Side-chain changes in an antibody Fv designed against LWR-salt protein

The target was LWR-salt protein: MNARYVFGVRLRLEPDRSDVSVEPATVETTISIEAPEPGADGWRFFRNTLWHGELSDHEYGCRLAEDWLERSGEIEAVDFRELRADEAYVEALKTEIAADLEAFNAETVTEALSKYLGSSIRVE

The starting Fv, numbered sequentially along each chain, was: VH: QVQLVQSGAEVKKPGSSVKVSCKASGYNFLLAEISWVRQAPGQGLEYLGIIYPLVNKANYNEKFKGRVTITADKSTSTAYMELSSLRSEDTAVYYCARIPFNLRGDEEDFDVWGQGTMVTVSS VL: DVVMTQSPLSLPVTLGQPASISCRSSQSLDDSDDINYFYWFQQRPGQSPRRLIYEISNRDSGVPDRFSGSGSGTDFTLKISRVEAEDVGVYYCMQINFKTGTFGQGTKLEIK

Co-folded model of the target and the binder:
Amino acid sequence: MNARYVFGVRLRLEPDRSDVSVEPATVETTISIEAPEPGADGWRFFRNTLWHGELSDHEYGCRLAEDWLERSGEIEAVDFRELRADEAYVEALKTEIAADLEAFNAETVTEALSKYLGSSIRVE
Amino acid sequence: QVQLVQSGAEVKKPGSSVKVSCKASGYNFLLAEISWVRQAPGQGLEYLGIIYPLVNKANYNEKFKGRVTITADKSTSTAYMELSSLRSEDTAVYYCARIPFNLRGDEEDFDVWGQGTMVTVSS
Amino acid sequence: DVVMTQSPLSLPVTLGQPASISCRSSQSLDDSDDINYFYWFQQRPGQSPRRLIYEISNRDSGVPDRFSGSGSGTDFTLKISRVEAEDVGVYYCMQINFKTGTFGQGTKLEIK
Repeated sequence: MNARYVFGVRLRLEPDRSDVSVEPATVETTISIEAPEPGADGWRFFRNTLWHGELSDHEYGCRLAEDWLERSGEIEAVDFRELRADEAYVEALKTEIAADLEAFNAETVTEALSKYLGSSIRVE
Repeated sequence: QVQLVQSGAEVKKPGSSVKVSCKASGYNFLLAEISWVRQAPGQGLEYLGIIYPLVNKANYNEKFKGRVTITADKSTSTAYMELSSLRSEDTAVYYCARIPFNLRGDEEDFDVWGQGTMVTVSS
Repeated sequence: DVVMTQSPLSLPVTLGQPASISCRSSQSLDDSDDINYFYWFQQRPGQSPRRLIYEISNRDSGVPDRFSGSGSGTDFTLKISRVEAEDVGVYYCMQINFKTGTFGQGTKLEIK
């Protein structure tokens, strides 16, 4: 089973030579981060990071993108796009959420997923 | 493939109860919710409630609070809707449906409906 | 409780012409603590309903691209760019969350 979190990232590119005068450019790209298997260490990333399918803290999101891309100070914006997952991953995710609904402050799996991920799970 | 097959038509007297079954196949019954919807003859769709089989929790449209009970049987992959204290205005086709909330649409994430169960309430 | 009000309730359309259906909710779907989903359904004569549009504007698989949805807050619209004979039926908007749901009254689309 496989899944990844997909983010949009806006980068600001600056010239690295003092003898070249160009305007700063912005580049938009995507990054995909492997989602831990449900129940493994860090599998609750969405619970801690997302709210209604969006990054809950923009500044923290930028720091994560800096770490993932190994770029400092170049990240202008980060937005969450989707959790891209196969069916087996989604089934395992729902099962693990159901086993500990109290950790999600929810009465159903659908409530837990809606609170953090909204409608952002894409099955492929 | 994914199917919801409902029990057959019923004729009931006012004041009695009806229990409609909805047997699921082709997917993991425990991991998807089942909604119940009805449609009186010549009328629109009316939401009754939903069951979450894995946690055995049901939520109901307040209009039907106290008269509708929605349950699930894990061993037979079957959801049930029971409507009590029947009145003539409860005459309708009753549908079960699997309508995904959290998924983006593709062929495997679309809604699936039962064929409908006609319930006729007459004296 | 959220009330969904559709307009018009009856929509005769000439084949090949556009059609537009409005849906208004009694409460803003954006202002709730619970996430609210907004769907459009089609019910062809003699058939079970079928979802066409999820989350306001996204077509389900197999839905022709002549169908489009839009809106926000309390006001939502389903458009059919060129009506075909197979589009005859009743169209419902729906608001739903993990607790409950509400359909609009339905709009009956007919070819005149």

All structures and effects on binding were computed, and none was tested by experiment.

The first variant carried heavy D109I, at a CDR-H3 position with no lasting target contact. Our model estimated that binding was essentially unchanged, so the starting sequence remained the working design. The isoleucine also made no lasting contact, although nearby heavy G105 and D106 engaged target S119 and R122. Neither side chain seemed to contribute much.

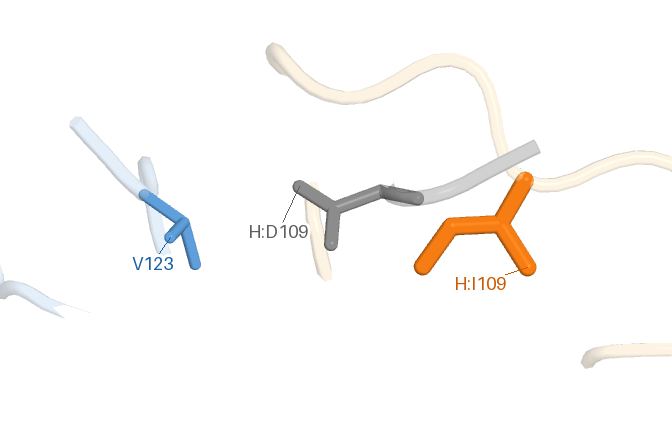
Heavy D109I beside target V123, with the old side chain gray, the new one orange and the target blue. Here and below, any dashes link polar atoms that lie close in one sampled model; the text goes by what most predictions agree on, which may be fewer bonds.

Light I35F replaced a CDR-L1 isoleucine that rested on target S114. Predicted affinity rose sharply, and this variant became the working design. The phenylalanine kept that contact and reached target H52, G118 and S119, while light Y37 lost its hydrogen bond to target S114. The broad ring probably helped by spanning the helix and the adjacent loops.

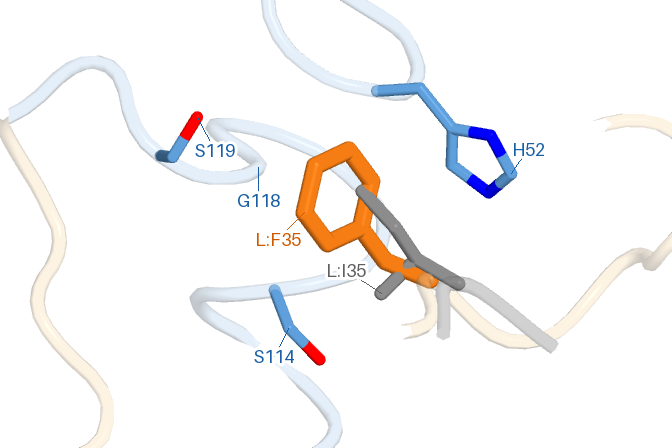
Light I35F with target H52, S114, G118 and S119.

Heavy L30T altered a CDR-H1 leucine that had no consistent partner on the target. The modelled interface was worse, and the change was set aside. Threonine found no partner either, and backbone hydrogen bonds to the target shifted from heavy L103 to heavy N102. The local contacts did not explain the decline.

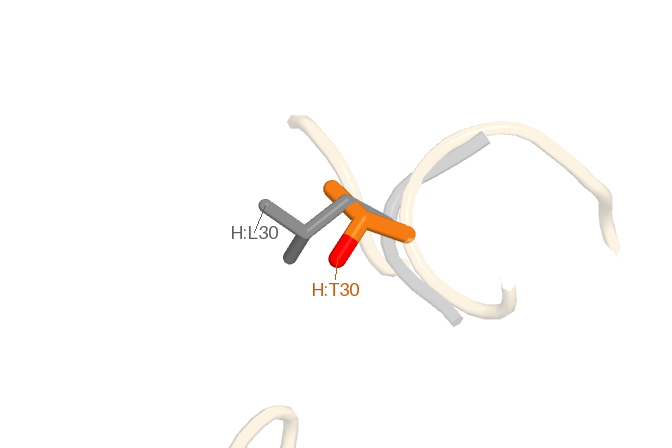
Heavy L30T, with no target residue near enough to draw.

Heavy R104S and D106A were tried together in CDR-H3. The arginine formed a salt bridge with target E82, lay along S120 to R122 and made backbone hydrogen bonds with S119 and I121; the aspartate paired with target R122. Interaction was predicted to be disfavoured, and the pair was dropped. Serine touched only target I121, and alanine met target V123. Losing two salt bridges was a plausible cause, though the effects could not be separated.

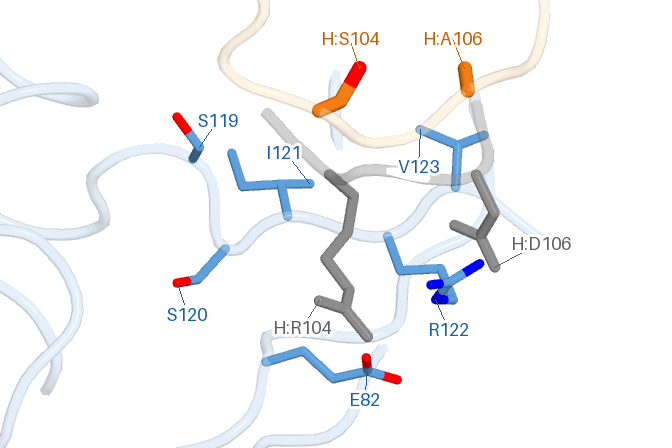
Heavy R104S and D106A with target E82 and S119 to V123.

Heavy N102Y enlarged a CDR-H3 residue that only grazed target S119. Binding was expected to persist at about the same level, and the working design stood. The tyrosine lay against target K94, T110 and L113, hydrogen-bonded to K94 and made backbone bonds with S120 and I121. These gains may have been offset elsewhere, as heavy V55 left target A98 and L101 and heavy L103 lost a backbone bond.

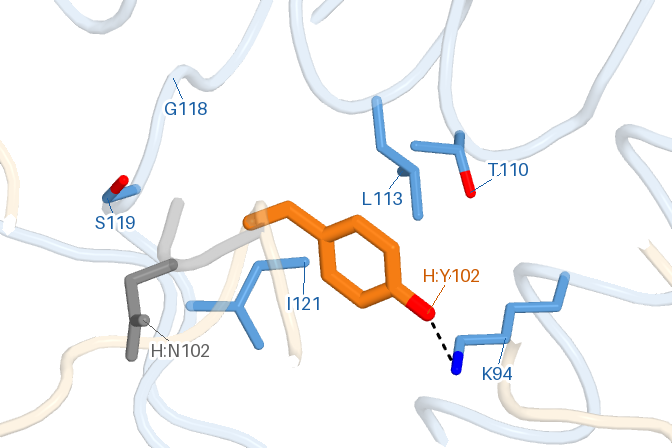
Heavy N102Y, with the old binder laid onto the new pose, among target K94, T110, L113, G118, S119 and I121.

Heavy L31D replaced a CDR-H1 leucine that leaned on target E91 and bonded through its backbone to target K94. Predicted binding was far lower, so leucine was kept. The model could not place the variant reliably. A carboxylate beside target E91 would probably be repelled, besides offering less nonpolar surface to the helix.

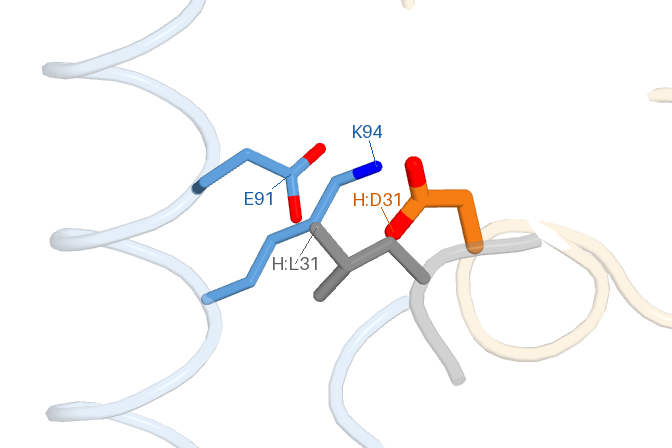
Heavy L31D with target E91 and K94.

The next variant combined heavy N102Y, L103I and R104E. The asparagine skimmed target S119, the leucine and arginine both gripped the backbone around target I121, and the arginine also paired with target E82. Our model estimated that binding was greatly diminished, and the set was discarded. No dependable binding geometry emerged. Since N102Y alone had been tolerated, suspicion fell on placing a negative charge near target E82, on branching close to the backbone at heavy 103, or on the combination.

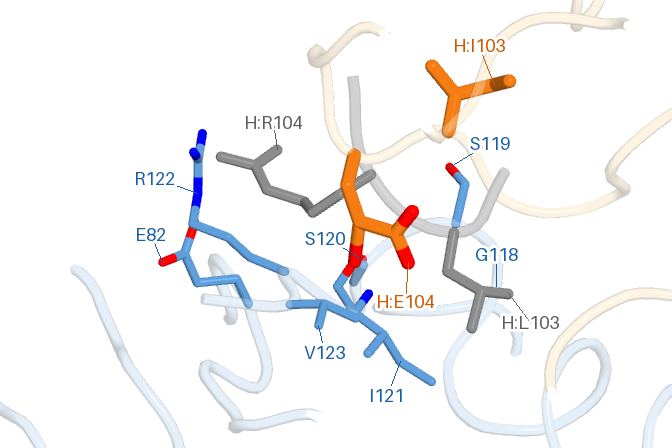
Heavy R104E and L103I with target E82 and G118 to V123.

Heavy L54I reshaped a CDR-H2 side chain lying on target K94 and A98. Computed affinity fell, and leucine stayed. Isoleucine retained only target A98, while heavy V55 lost target L101 and heavy L103 lost its backbone bonds. Moving the branch toward the backbone probably made a poorer fit to this helix.

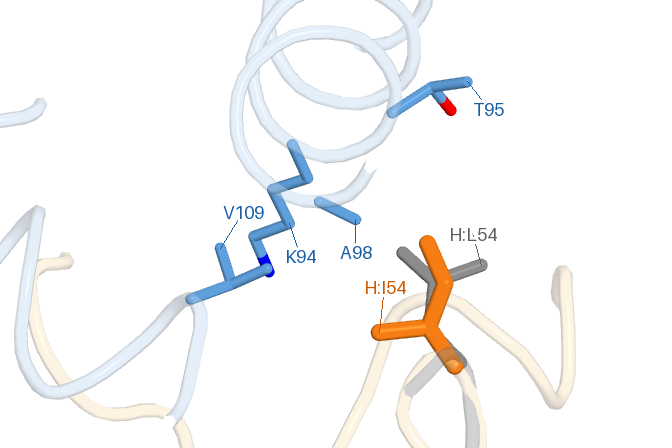
Heavy L54I with target K94, T95, A98 and V109.

Heavy K57L was paired with light F35V. The CDR-H2 lysine touched target T108 and formed a salt bridge with E107, and the phenylalanine covered target H52, S114, G118 and S119. The interface was predicted to be far worse, and neither change was kept. The complex was too uncertain to assign contacts. Removing a charge pair and a broad ring together may have loosened the hold of both chains.

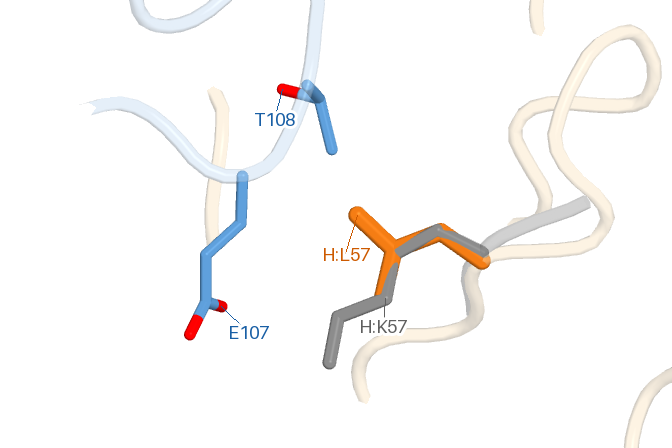
Heavy K57L, with the variant laid onto the earlier pose, beside target E107 and T108.

Heavy Y52E was combined with light F35I, a return to isoleucine. The CDR-H2 tyrosine sat against target T108 and T110, while the phenylalanine still spanned target H52, S114, G118 and S119. Interaction was predicted to be favoured, and this became the working design. The glutamate hydrogen-bonded to target T108 and T110 and to the backbone of V109 and T110; the isoleucine touched target H52, S114 and K115. The Fv also shifted, bringing CDR-H1 onto target E87 and V90 and drawing heavy L54 and V55 away from target A98. A carboxylate suits the hydroxyls and exposed amides at the start of a helix, which may explain the gain, but the glutamate was never tested alone.

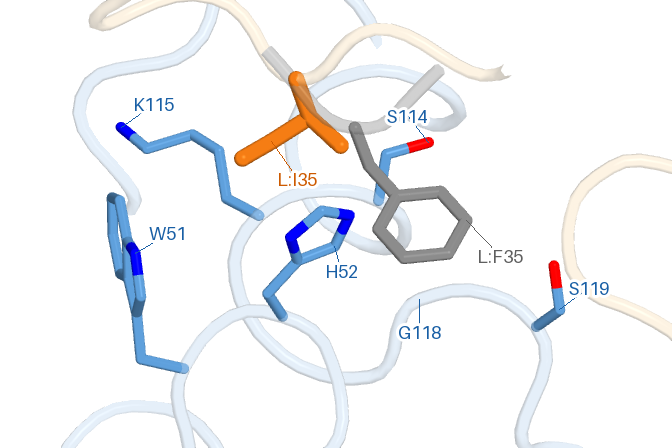
Light F35I with target W51, H52, S114, K115, G118 and S119.

Heavy V55Y and light Y54G changed two marginal contacts: the CDR-H2 valine brushed target A98 and V109, and the framework tyrosine brushed target S119. Binding was expected to deteriorate, and both were left out. The new tyrosine settled on target A98 and V109 and bonded to the V109 backbone, the glycine made no stable contact, and heavy R104 lost its backbone bond to target V123. Glycine may have deprived nearby loops of support, although either change could have been responsible.

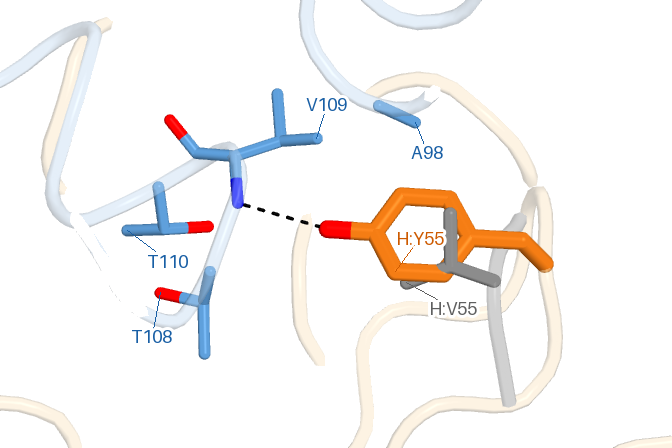
Heavy V55Y with target A98, T108, V109 and T110.

Heavy L30T, N102Y and E108L came next. The leucine scarcely reached target E91 and K94; the asparagine touched target L113 and bonded to S114, G118 and I121; and the CDR-H3 glutamate lay on target V123, close to the like charge of E87. Predicted binding was higher, and all three entered the working design. Threonine hydrogen-bonded to target E91. Tyrosine bonded to target K94, lay against T110 and L113, and kept the backbone bond to I121. The new leucine held target V123 without the charge conflict, and heavy E52 traded several hydrogen bonds for a salt bridge with target K94. Relief of repulsion was a plausible contributor, since L30T alone had been unfavourable and N102Y neutral. Those tests preceded the shift in pose, however, so no single change could be credited.

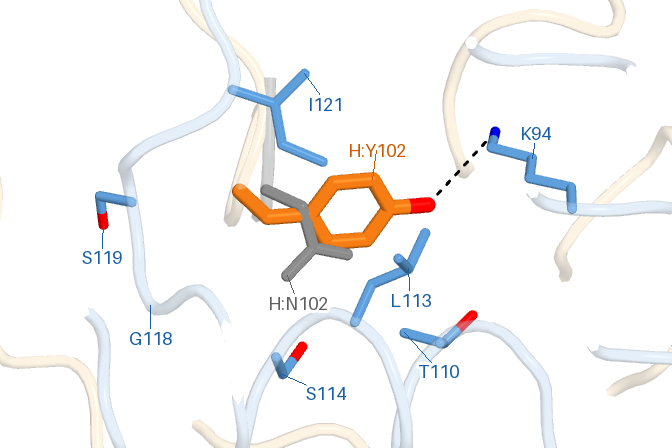
Heavy N102Y with target K94, T110, L113, S114, G118, S119 and I121.

Heavy Y102H, L103V and R104D altered the tyrosine that contacted target K94, T110 and L113, the leucine on target I121, and the arginine whose backbone paired with target I121 and V123. Our model estimated a large loss of binding, and the working design was retained. Histidine kept target T110 and L113 but lost K94 and the backbone bond to I121, whereas valine and aspartate preserved their predecessors' contacts. Light-chain packing on target G118 and S119 also receded. Shorter side chains and added negative charge near an acidic surface may both have mattered.

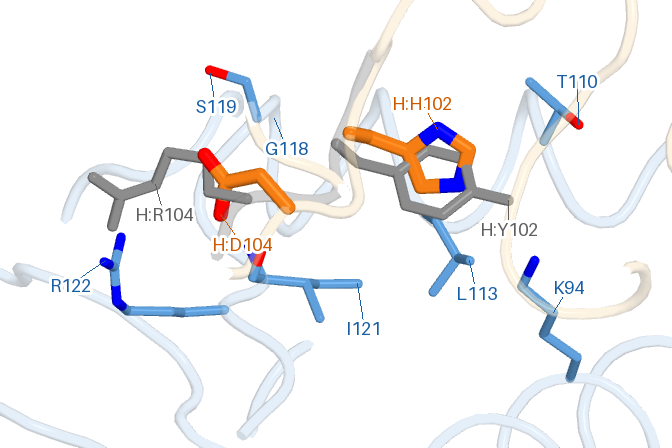
Heavy Y102H and R104D with target K94, T110, L113, G118, S119, I121 and R122.

Light I35H replaced an isoleucine that now touched target H52, S114 and G118 and made a backbone hydrogen bond with H52. Predicted affinity stayed about level, so isoleucine remained. Histidine covered the same residues and hydrogen-bonded to target H52, while light S32 and D33 gained contacts with target H52 and W51. This partly polar patch appeared to accept either side chain.

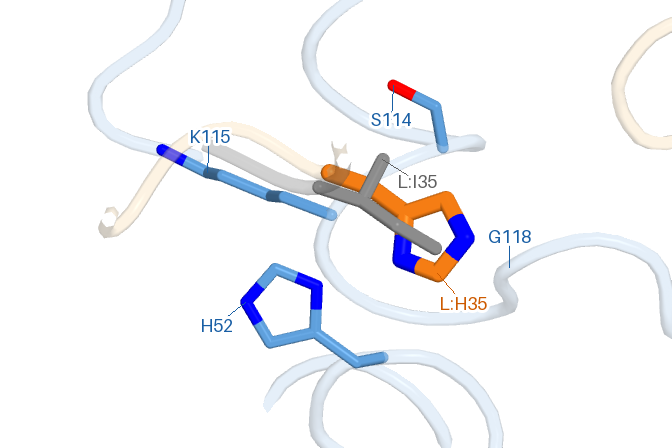
Light I35H with target H52, S114, K115 and G118.

The best design carried heavy L30T, Y52E, N102Y and E108L and was predicted to bind far better than the start: VH: QVQLVQSGAEVKKPGSSVKVSCKASGYNFTLAEISWVRQAPGQGLEYLGIIEPLVNKANYNEKFKGRVTITADKSTSTAYMELSSLRSEDTAVYYCARIPFYLRGDELDFDVWGQGTMVTVSS VL: DVVMTQSPLSLPVTLGQPASISCRSSQSLDDSDDINYFYWFQQRPGQSPRRLIYEISNRDSGVPDRFSGSGSGTDFTLKISRVEAEDVGVYYCMQINFKTGTFGQGTKLEIK

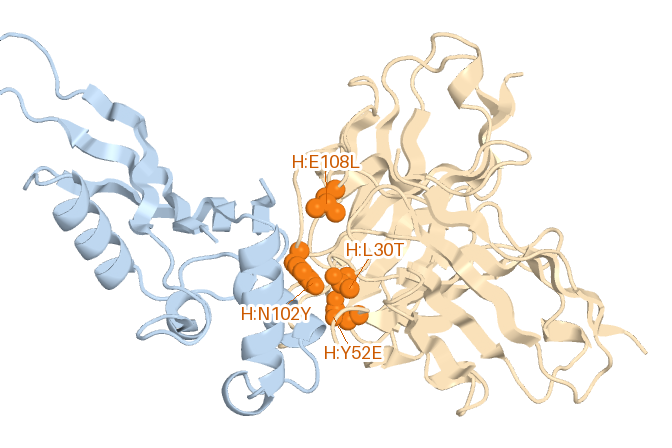
The final complex, with the target pale blue, the binder pale orange and side chains that differ from the start as orange spheres.

Overall, the predictions favoured a CDR-H3 that paired its backbone with the target strand at I121 and V123, with leucines at heavy 103 and 108 covering those residues, arginine retained at heavy 104, and tyrosine at heavy 102 reaching target K94, T110 and L113. Along the target helices, they favoured leucines at heavy 31 and 54 amid polar partners: heavy N28 and T30 for target E91, heavy E33 for target T110, and heavy E52 for target K94. The four retained changes were supported only in combination. Light 35 needed to cover the patch around target H52 and S114, where phenylalanine was much preferred to isoleucine in the original pose, and isoleucine and histidine were comparable after the shift. The predictions argued against aspartate at heavy 31 and isoleucine at heavy 54 and, less directly because other changes accompanied them, against a small or acidic residue at heavy 104 and the loss of heavy K57, heavy D106 or light Y54.